The target is a PAS domain-containing protein from Rhodospirillales, and the sequence used here may be just one domain of it.

Target sequence: MIGEQPKGGIYNIDGDHPCEREHLLIDLAYDSSRFKDILSLWTSLRTENALPTKSDFSPHAFNRSALPYLILIDVEHDPLRFRYRLTGTMAESIQNANLTGHYVDDQEPIKLRDLLQTDLEELVRSKTPQHVRLTFTNIAGYPRRLQILRLPLSKNDQESPGEVDHILVVVQFESGE

The binder is an antibody Fv, starting from: VH: EVKLHQSGAELVNPGASVKISCKAPGYTISSILTEWVKQRPGHGLEWIGEIFLFSDSINYNEKFKDKATFTADTSSNTAYMQLSSLTSDDSAVYYCAKTNNIYWGQGTTVTVSS VL: DIELTQSPSSMYASLGERVTITCKASQDIDGELNWFQQKPGKSPKTLIYHANKLADGVPSRFSGSGSGQDYSLIISSLEFEDMGIYYCLQLHGKVLTFGGGTKLELK

This is the structural model for those sequences.
Amino acid sequence: MIGEQPKGGIYNIDGDHPCEREHLLIDLAYDSSRFKDILSLWTSLRTENALPTKSDFSPHAFNRSALPYLILIDVEHDPLRFRYRLTGTMAESIQNANLTGHYVDDQEPIKLRDLLQTDLEELVRSKTPQHVRLTFTNIAGYPRRLQILRLPLSKNDQESPGEVDHILVVVQFESGE
Amino acid sequence: EVKLHQSGAELVNPGASVKISCKAPGYTISSILTEWVKQRPGHGLEWIGEIFLFSDSINYNEKFKDKATFTADTSSNTAYMQLSSLTSDDSAVYYCAKTNNIYWGQGTTVTVSS
Amino acid sequence: DIELTQSPSSMYASLGERVTITCKASQDIDGELNWFQQKPGKSPKTLIYHANKLADGVPSRFSGSGSGQDYSLIISSLEFEDMGIYYCLQLHGKVLTFGGGTKLELK
């Protein structure tokens, strides 16, 4: 069930509706039917010197019920920036907007932007999966509570097999799906 | 209700090619995955294949590997299927579907003249 | 390829009757099964996705159940507009496959 609808503009989310991020243990992602197959595939393809590529994630490699909940982020380097490349139809409801083509560092509200930017920079640095819970009020005023799995990916072997150039994001809304 | 829009009916000669388009109206349906399906009168439905823009993968049913070619234009949210070297066996209604086959197009009838 | 065996191939039913159509997969498909309806001259209309989730705009008299290899579509109380052909579709395999269809006609 989606919760309360606060009033006010895009900068007016803090009062009684904070933007919070909780780090969850990665092992807990295996308890989610949506996350477990994708995380298992990523883990099986990861080597010491290379990350999985986006081409490793075909629709038959995991349960297709996850497709509406996917986000693909392009990672640009020098400077490090994150751009939404593709969003699934249910993932669009996170902000009640299609963010395709937009950068994370331009995203509202500012508290959410800063949390996302920090986490994505750490993902690129660590080259390891992230599992977080995120609670915030979106730009349309809807409360959101969700779990997020983030998986770093690299380009094909020819260019930079160890450099993160994409991020696969899978979302799960809490209180049902 | 959201519906996919396919290009119109085609009447073509044997040996020709046709290109069928599939577009989601507005911005409410992602082009992440597009499926293509063939239906002939009195026959069942056959999956031709899919284009998955997330991984840039294209998967063809082996039966259609030399018949169909998929492309997409993400800027216009439009997927395309080209059918080549048409014969009477290619006369059918062709459907696109998106988002785990929840949304279907209206169908495109292809008739190959004898 | 994963085969879907759909039963019955056709049936007659009365208005208000409970109708059950079954679909058996040749292997476990992990709930990746849709049900759709097709009326003569019309495009398919999805009724149920992911085995048991009702698609938007579909009347609540439609429901789906099942897991593993065995799935069912249920119409709790048949209405006149429910006449047509019903298909199952599995989305688990590399090749998507369809059931043979069930033609539902008014008795």
């Amino acid at each position: 069930m989606i919760g309360e609808q606060p009033k006010g503009g895009i900068y007016n989310i803090d009062g009684d509706h904070p933007c919070e991020r909780e780090h969850l243990l990665i092992d807990l992602a295996y308890d989610s039917s949506r996350f477990k197959d994708i995380l298992s595939l990523w883990t099986s393809l990861r080597t010491e010197n290379a990350l999985p590529t986006k081409s490793d994630f075909s629709p038959h490699a995991f349960n297709r019920s996850a497709l509406p909940y996917l986000i693909l982020i392009d990672v640009e380097h020098d400077p490090l920036r994150f751009r939404y490349r593709l969003t699934g139809t249910m993932a669009e409801s996170i902000q009640n907007a299609n963010l395709t083509g937009h950068y994370v560092d331009d995203q509202e509200p500012i508290k959410l932007r800063d949390l996302l930017q920090t986490d994505l920079e750490e993902l690129v640095r660590s080259k390891t999966p992230q599992h977080v819970r995120l609670t915030f009020t979106n730009i349309a005023g809807y409360p959101r509570r969700l779990q997020i799995l983030r998986l770093p990916l690299s380009k094909n072997d020819q260019e930079s097999p160890g450099e993160v150039d994409h991020i696969l994001v899978v979302v799960q809304f809490e209180s049902g799906e | 209700e959201v519906k996919l829009h396919q290009s119109g009916a085609e009447l073509v000669n044997p040996g020709a090619s046709v290109k069928i388009s599939c577009k989601a109206p507005g911005y409410t349906i992602s082009s992440i995955l597009t499926e293509w399906v063939k239906q002939r009168p009195g026959h069942g439905l056959e999956w031709i294949g899919e284009i998955f823009l997330f991984s840039d993968s294209i998967n063809y049913n082996e039966k259609f590997k030399d018949k169909a070619t998929f492309t997409a234009d993400t800027s216009s949210n439009t997927a395309y299927m080209q059918l080549s070297s048409l014969t009477s066996d290619d006369s059918a209604v062709y459907y696109c579907a998106k988002t785990n086959n929840i949304y279907w197009g209206q169908g495109t009838t292809v008739t190959v003249s004898s | 390829d994963i085969e879907l065996t759909q039963s019955p191939s056709s049936m007659y039913a009365s208005l208000g009757e409970r109708v059950t159509i079954t679909c058996k997969a040749s292997q476990d498909i992990d709930g990746e099964l849709n049900w759709f309806q097709q009326k003569p001259g019309k495009s398919p209309k999805t009724l149920i996705y992911h085995a048991n989730k009702l698609a938007d705009g579909v009347p609540s008299r439609f429901s789906g159940s099942g897991s593993g290899q065995d799935y069912s579509l249920i119409i709790s109380s048949l209405e006149f507009e429910d006449m047509g052909i019903y298909y199952c579709l599995q989305l688990h395999g590399k090749v998507l496959t369809f059931g043979g269809g069930t033609k539902l006609e008014l008795k």

Numbering is sequential along each chain. Binder residues carry VH or VL, and unprefixed residues belong to the target. All structures and binding outcomes below are computational estimates, and none has been measured.

The site centres on the helices and loop from K54 to P68, with neighbouring strand residues such as L72, L86 and L168. In the starting model, VH F52, VH L53 and VH F54 of CDR-H2 cover the hydrophobic part. VH E35 and VH E50 form salt bridges with R64, while VL lies along H60 and N63 to S65. Each candidate is built on the best design so far, the incumbent.

The first candidate, VH Y27→P with VH F52→Y, is a stronger predicted binder than the starting design. VH Y27 only grazes E92 and N98, whereas the proline's backbone hydrogen-bonds to N98. VH Y52 keeps the ring's contacts with S58, P59 and L67, adds packing against F57, and hydrogen-bonds to the F57 backbone as VH S55 loses that bond. Either mutation could be responsible, and both carry forward.

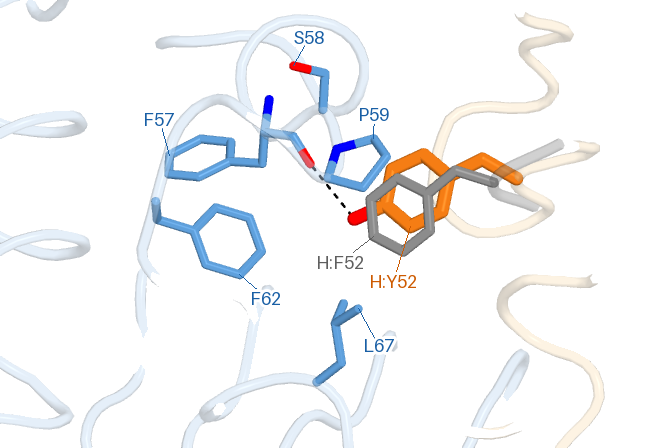
VH F52→Y beside target F57, S58, P59 and L67, with the old side chain gray, the new one orange and target residues blue. Dashes in these pictures mark polar contacts in a single prediction; only those that persist from model to model count as bonds in the text.

VH L33→F with VL L96→I, set against the incumbent, gives the incumbent a large predicted advantage. Both leucines lightly touch R64, and VH L33 also brushes P59 and L67. The candidate has no reliable modelled pose, so crowding around R64 by a larger ring or differently branched side chain is only a guess.

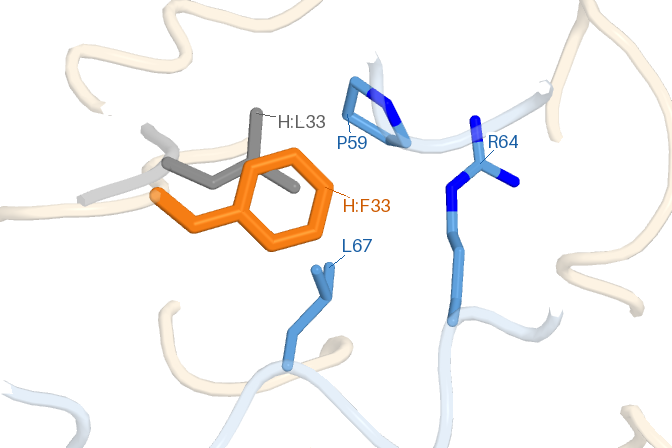
VH L33→F near target P59, R64 and L67.

VH I29→L with VH Y52→F is predicted to leave binding about unchanged, so the incumbent stays. Either residue at VH 29 just skims T89, the leucine also reaching E92. Phenylalanine gives up the F57 contacts but still covers S58, P59 and L67. The ring may matter more than its hydroxyl, unless the leucine is masking a loss.

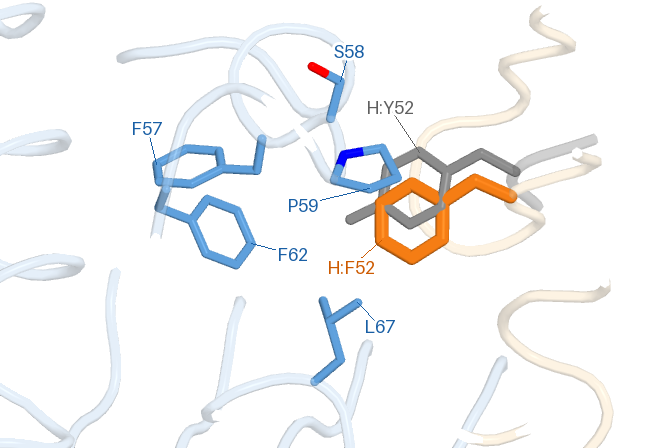
VH Y52→F alongside target F57, S58, P59 and L67.

The VH D56→S variant is a much weaker predicted binder than the incumbent. The aspartate forms salt bridges with K54 and R85, which a neutral serine cannot replace, and no dependable pose emerges. As this is the only mutation, it suggests that this basic patch needs an acidic partner.

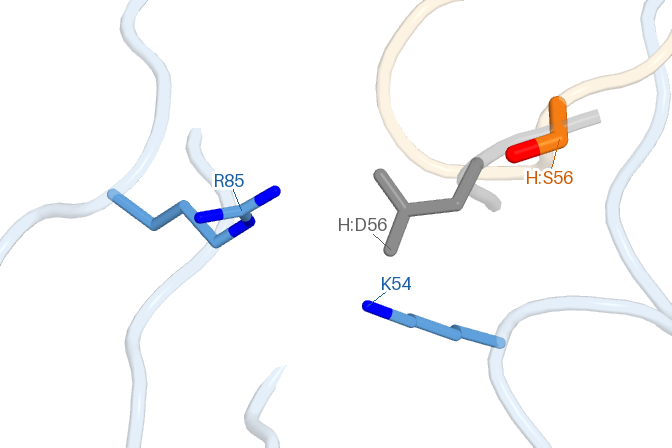
VH D56→S with target K54 and R85.

For VH Y52→G with VH S55→F, the predicted advantage goes to the incumbent. Glycine makes no lasting contact where tyrosine covered F57 to P59 and L67. VH F55 keeps the serine's contact with K54 but trades S55 for F62. The pose shifts, with VH L53 leaving L86 and VH F54 leaving F57 and L168. New contacts at L67 and R64 apparently fail to make up for the disturbed CDR-H2 packing.

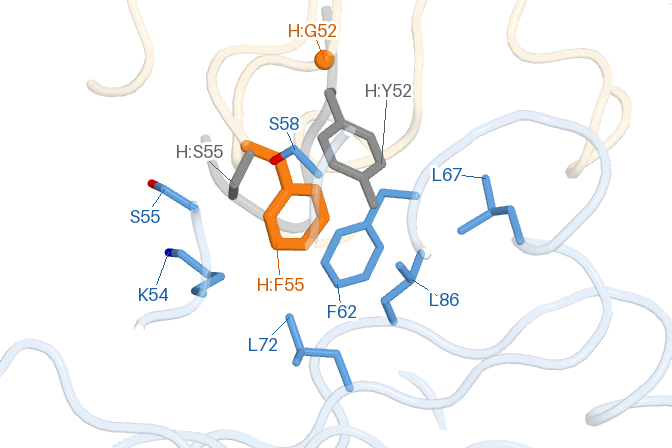
VH S55→F and VH Y52→G among target K54, S55, S58, F62 and L67.

Against the incumbent, VH S55→E with VL H50→R is predicted to make a far poorer binder. The serine sits against K54 and S55, and the histidine against S65. Both replacements are longer and charged, and the arginine could be unwelcome so close to R64. With no trustworthy pose, though, neither can be singled out.

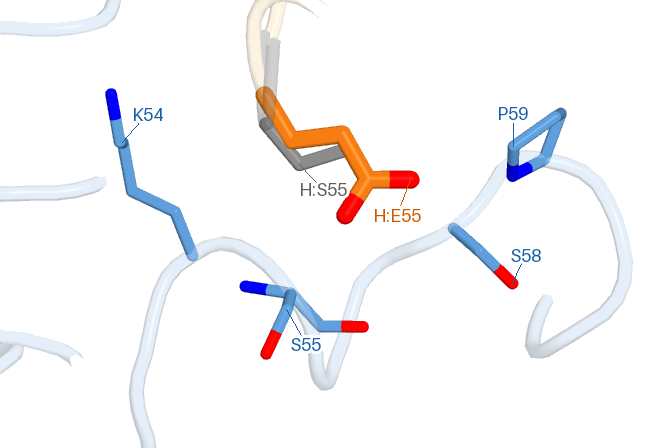
VH S55→E next to target K54, S55, S58 and P59.

The variant with VH S30→L and VH F54→Y is a much weaker predicted binder than the incumbent. VH S30 fits against G88 and hydrogen-bonds to T87 and T89, while VH F54 nestles among K54, F57, L72 and L168. The candidate does not settle into a credible pose. Leucine removes a hydroxyl from a close polar fit and tyrosine brings one into mostly greasy surroundings, so either could hurt.

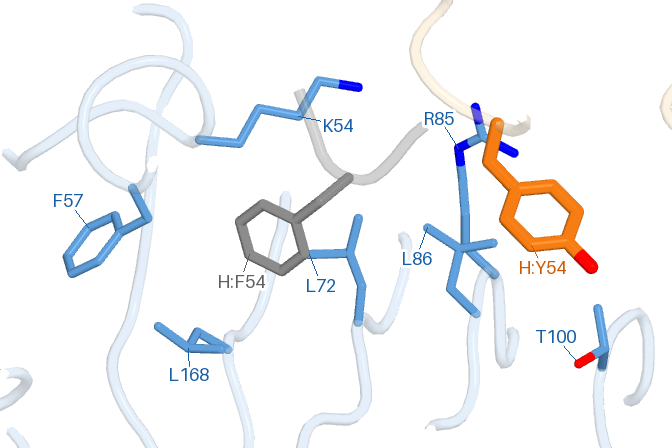
VH F54→Y, laid onto the earlier design's pose, among target K54, F57, L72, L86 and L168.

VL H50→N versus the incumbent comes out in the variant's favor in predicted binding, and it carries forward. Both side chains rest against S65. A smaller polar group may suit that spot, but the contacts don't explain the gain. VH D56 even loses its R85 salt bridge, which suggests K54 is its more important partner.

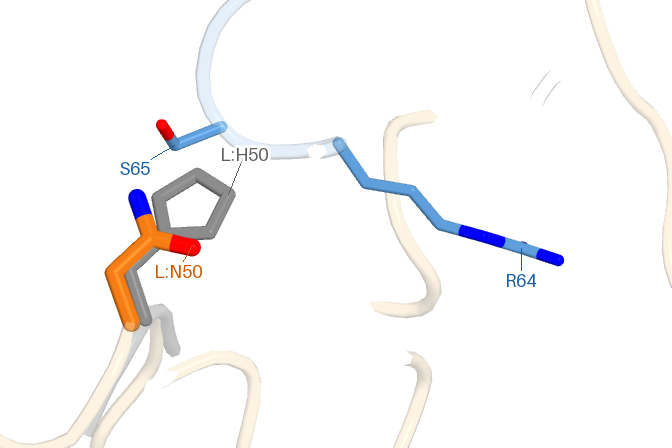
VL H50→N by target R64 and S65.

VH Y52→D with VL D30→Y is predicted to leave a far poorer binder than the incumbent. Of the tyrosine's contacts with F57, S58 and P59, aspartate keeps only P59. VL Y30 removes a negative charge near D37, but it loses the hydrogen bonds to N63 and hardly reaches that residue. Those losses at both positions probably outweigh any relief from repulsion.

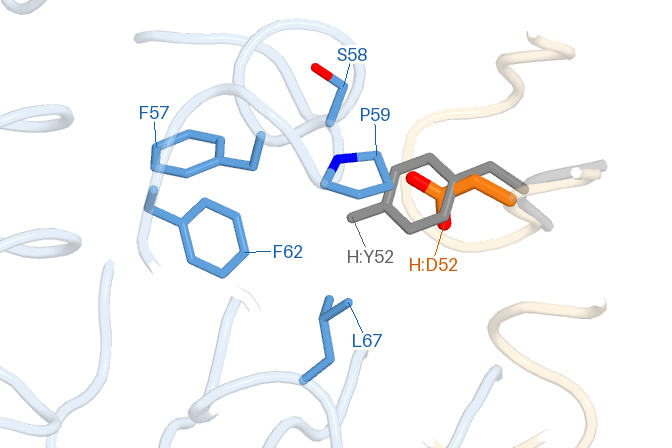
VH Y52→D facing target F57, S58, P59 and L67.

The VH S55→A variant is essentially no different from the incumbent in predicted binding and is not kept. Serine lies against target S55, while alanine just brushes it and K54, and VH D56 regains R85. The serine hydroxyl appears dispensable in this design.

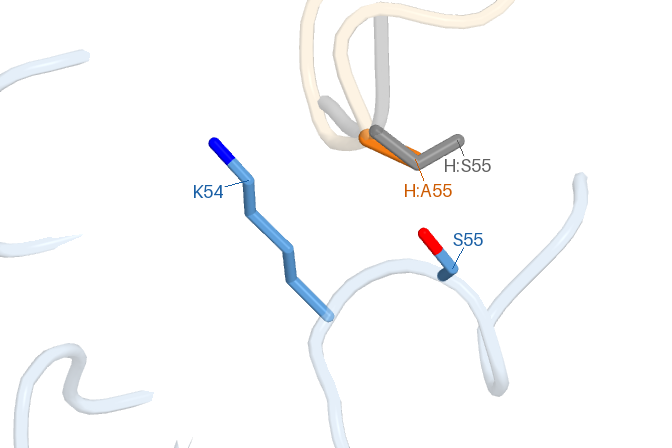
VH S55→A beside target K54 and S55.

Comparing VH S55→T plus VL D30→P with the incumbent, the prediction favors the incumbent. Threonine touches target S55 as serine does. Proline keeps the backbone hydrogen bond to N63 but cannot make the side-chain one, and VH Y52 loses its packing on F57. Contacts appear at L67, R85 and L86 without rescuing the design. The lost N63 bond is a plausible cause, though threonine's extra branch could contribute.

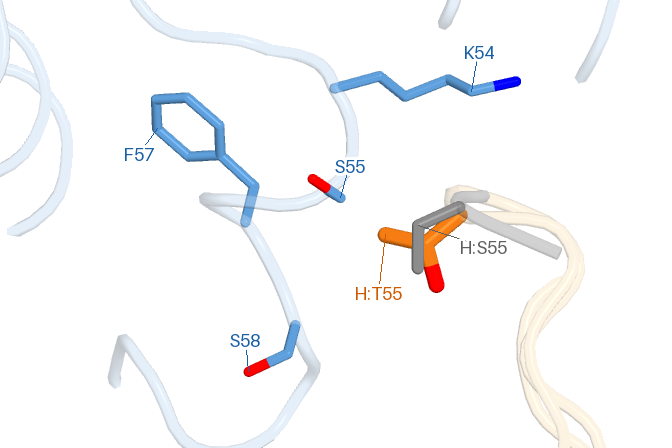
VH S55→T near target K54, S55, F57 and S58.

VH F54→L is predicted to leave binding roughly where it is, and the incumbent stands. Phenylalanine presses against K54, L72 and L168. Leucine touches these more lightly, along with F57, L70, R85 and L86. The hollow seems to accept a nonpolar side chain without requiring a ring.

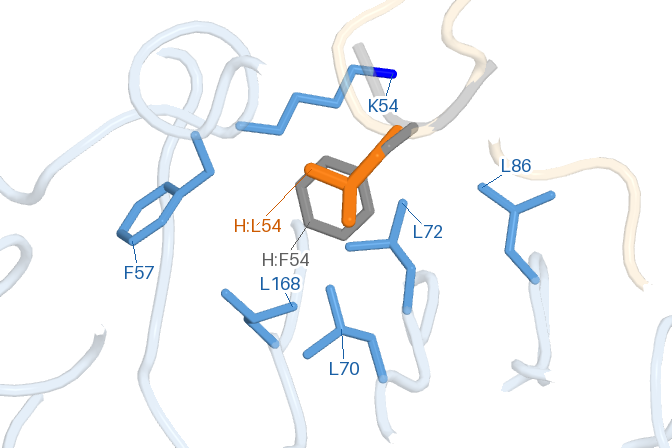
VH F54→L amid target F57, L70, L72, L86 and L168.

The VL L96→F variant is a much weaker predicted binder than the incumbent. Leucine only grazes R64, and phenylalanine packs against it, which might look like progress. However, VH S30 loses its packing on G88 and T89 and its hydrogen bond to T89. Extra bulk beside R64 may lever the far side of the interface away.

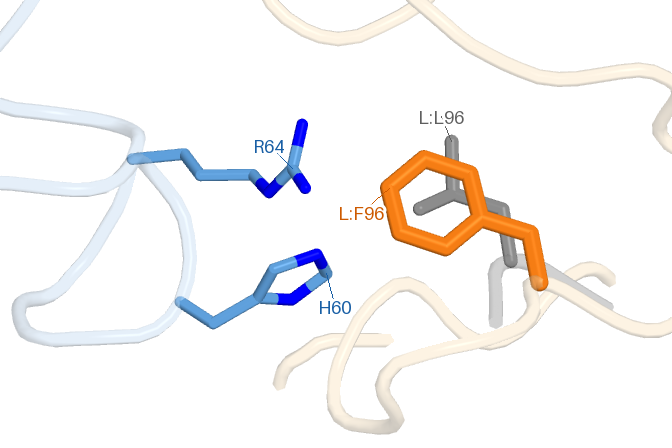
VL L96→F with target H60 and R64.

With VH S55→A and VL K94→D, the predicted edge belongs to the incumbent. Alanine again makes only light contacts around K54 and S55. VL K94 lies against H60, which the shorter aspartate scarcely reaches, and VL D30 loses a hydrogen bond to N63. Since the alanine alone ties with this same incumbent, VL K94→D is the likely cause, through its length, its reversed charge or both.

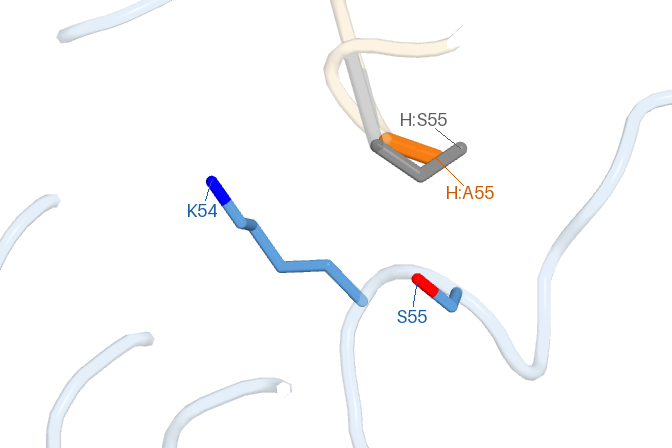
VH S55→A adjacent to target K54 and S55.

Against the incumbent, VH I32→L with VH N101→F is predicted to make a far better binder, and both carry forward. VH I32 packs against L86, whereas leucine lightly touches L67, L70 and G88. Neither residue at VH 101 holds a contact with the target. The gains appear elsewhere: VH T99 against T89, VL L96 against R64 and VH S55 against K54. The pair may help seat the loops, but their individual effects cannot be separated.

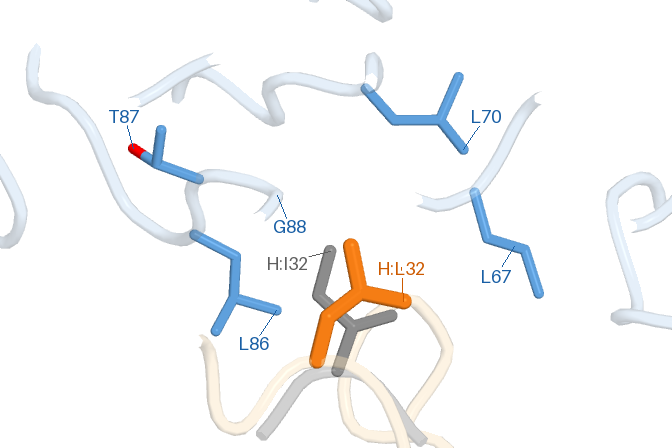
VH I32→L near target L67, L70, L86 and G88.

The variant with VH Y52→F and VL K94→A is a weaker predicted binder than the incumbent. Phenylalanine again loses the F57 contacts, although VH S55 picks up the backbone hydrogen bond. Alanine still touches H60, as lysine did. VH F54 and VH S55 lose their packing on K54, and VH N100 its packing on R64. The earlier tie involving VH Y52→F casts some suspicion on VL K94→A, but both the incumbent and the accompanying mutation differ.

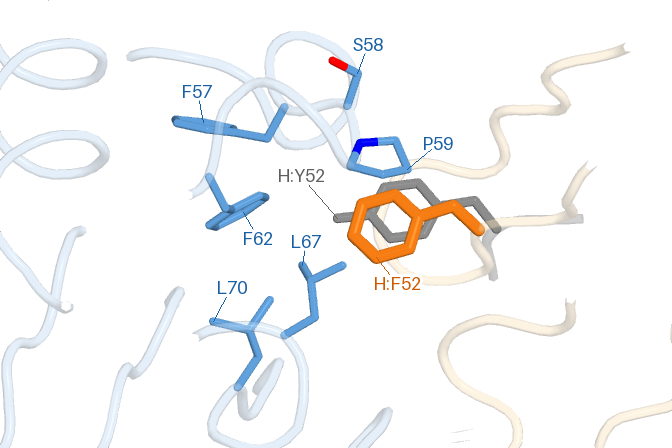
VH Y52→F by target F57, S58, P59 and L67.

VH Y52→M versus the incumbent gives the incumbent a wide predicted lead. Methionine keeps P59 and L67 but loses S58 and F57, including the hydrogen bond. VH F54 and VH S55 also slip off K54, and VH T99 off T89. Hydrophobicity alone looks insufficient here, and a flat, rigid ring probably fits this loop better.

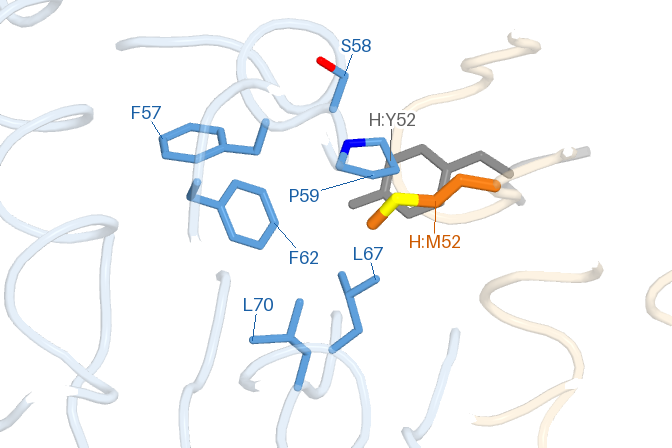
VH Y52→M against target F57, S58, P59 and L67.

The best design overall carries VH Y27→P, VH I32→L, VH F52→Y, VH N101→F and VL H50→N. It is predicted to bind far better than the start, and its interface is modelled with confidence.

Final sequence: VH: EVKLHQSGAELVNPGASVKISCKAPGPTISSLLTEWVKQRPGHGLEWIGEIYLFSDSINYNEKFKDKATFTADTSSNTAYMQLSSLTSDDSAVYYCAKTNFIYWGQGTTVTVSS VL: DIELTQSPSSMYASLGERVTITCKASQDIDGELNWFQQKPGKSPKTLIYNANKLADGVPSRFSGSGSGQDYSLIISSLEFEDMGIYYCLQLHGKVLTFGGGTKLELK

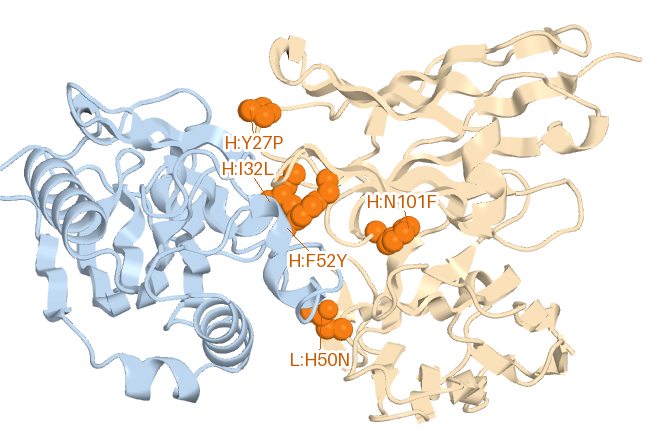
The whole final complex, with the target pale blue, the binder pale orange and side chains that differ from the start as orange spheres.

For this target, the predictions favor an aromatic ring at VH 52 over S58, P59 and L67, with tyrosine also able to bond to the F57 backbone. Next to it, they favor a nonpolar VH 54, either phenylalanine or leucine, a small VH 55, and aspartate at VH 56 for K54. The favored model surrounds R64 with the acids VH E35 and VH E50, hydrogen bonds from VH N100, VL E32 and VL L91, and a leucine at VL 96. Those acids and hydrogen-bonding residues are never varied, so their importance is inferred from structure alone.

Around the edges, the predictions favor asparagine at VL 50 and the pairing of VH L32 with VH F101. With less certainty, they support proline at VH 27 and keeping VH S30 at T87 to T89, VL D30 at N63 and VL K94 at H60. They argue against a non-aromatic VH 52, losing the charge at VH 56, putting an acid at VL 94, and adding bulk at VL 96 beside R64.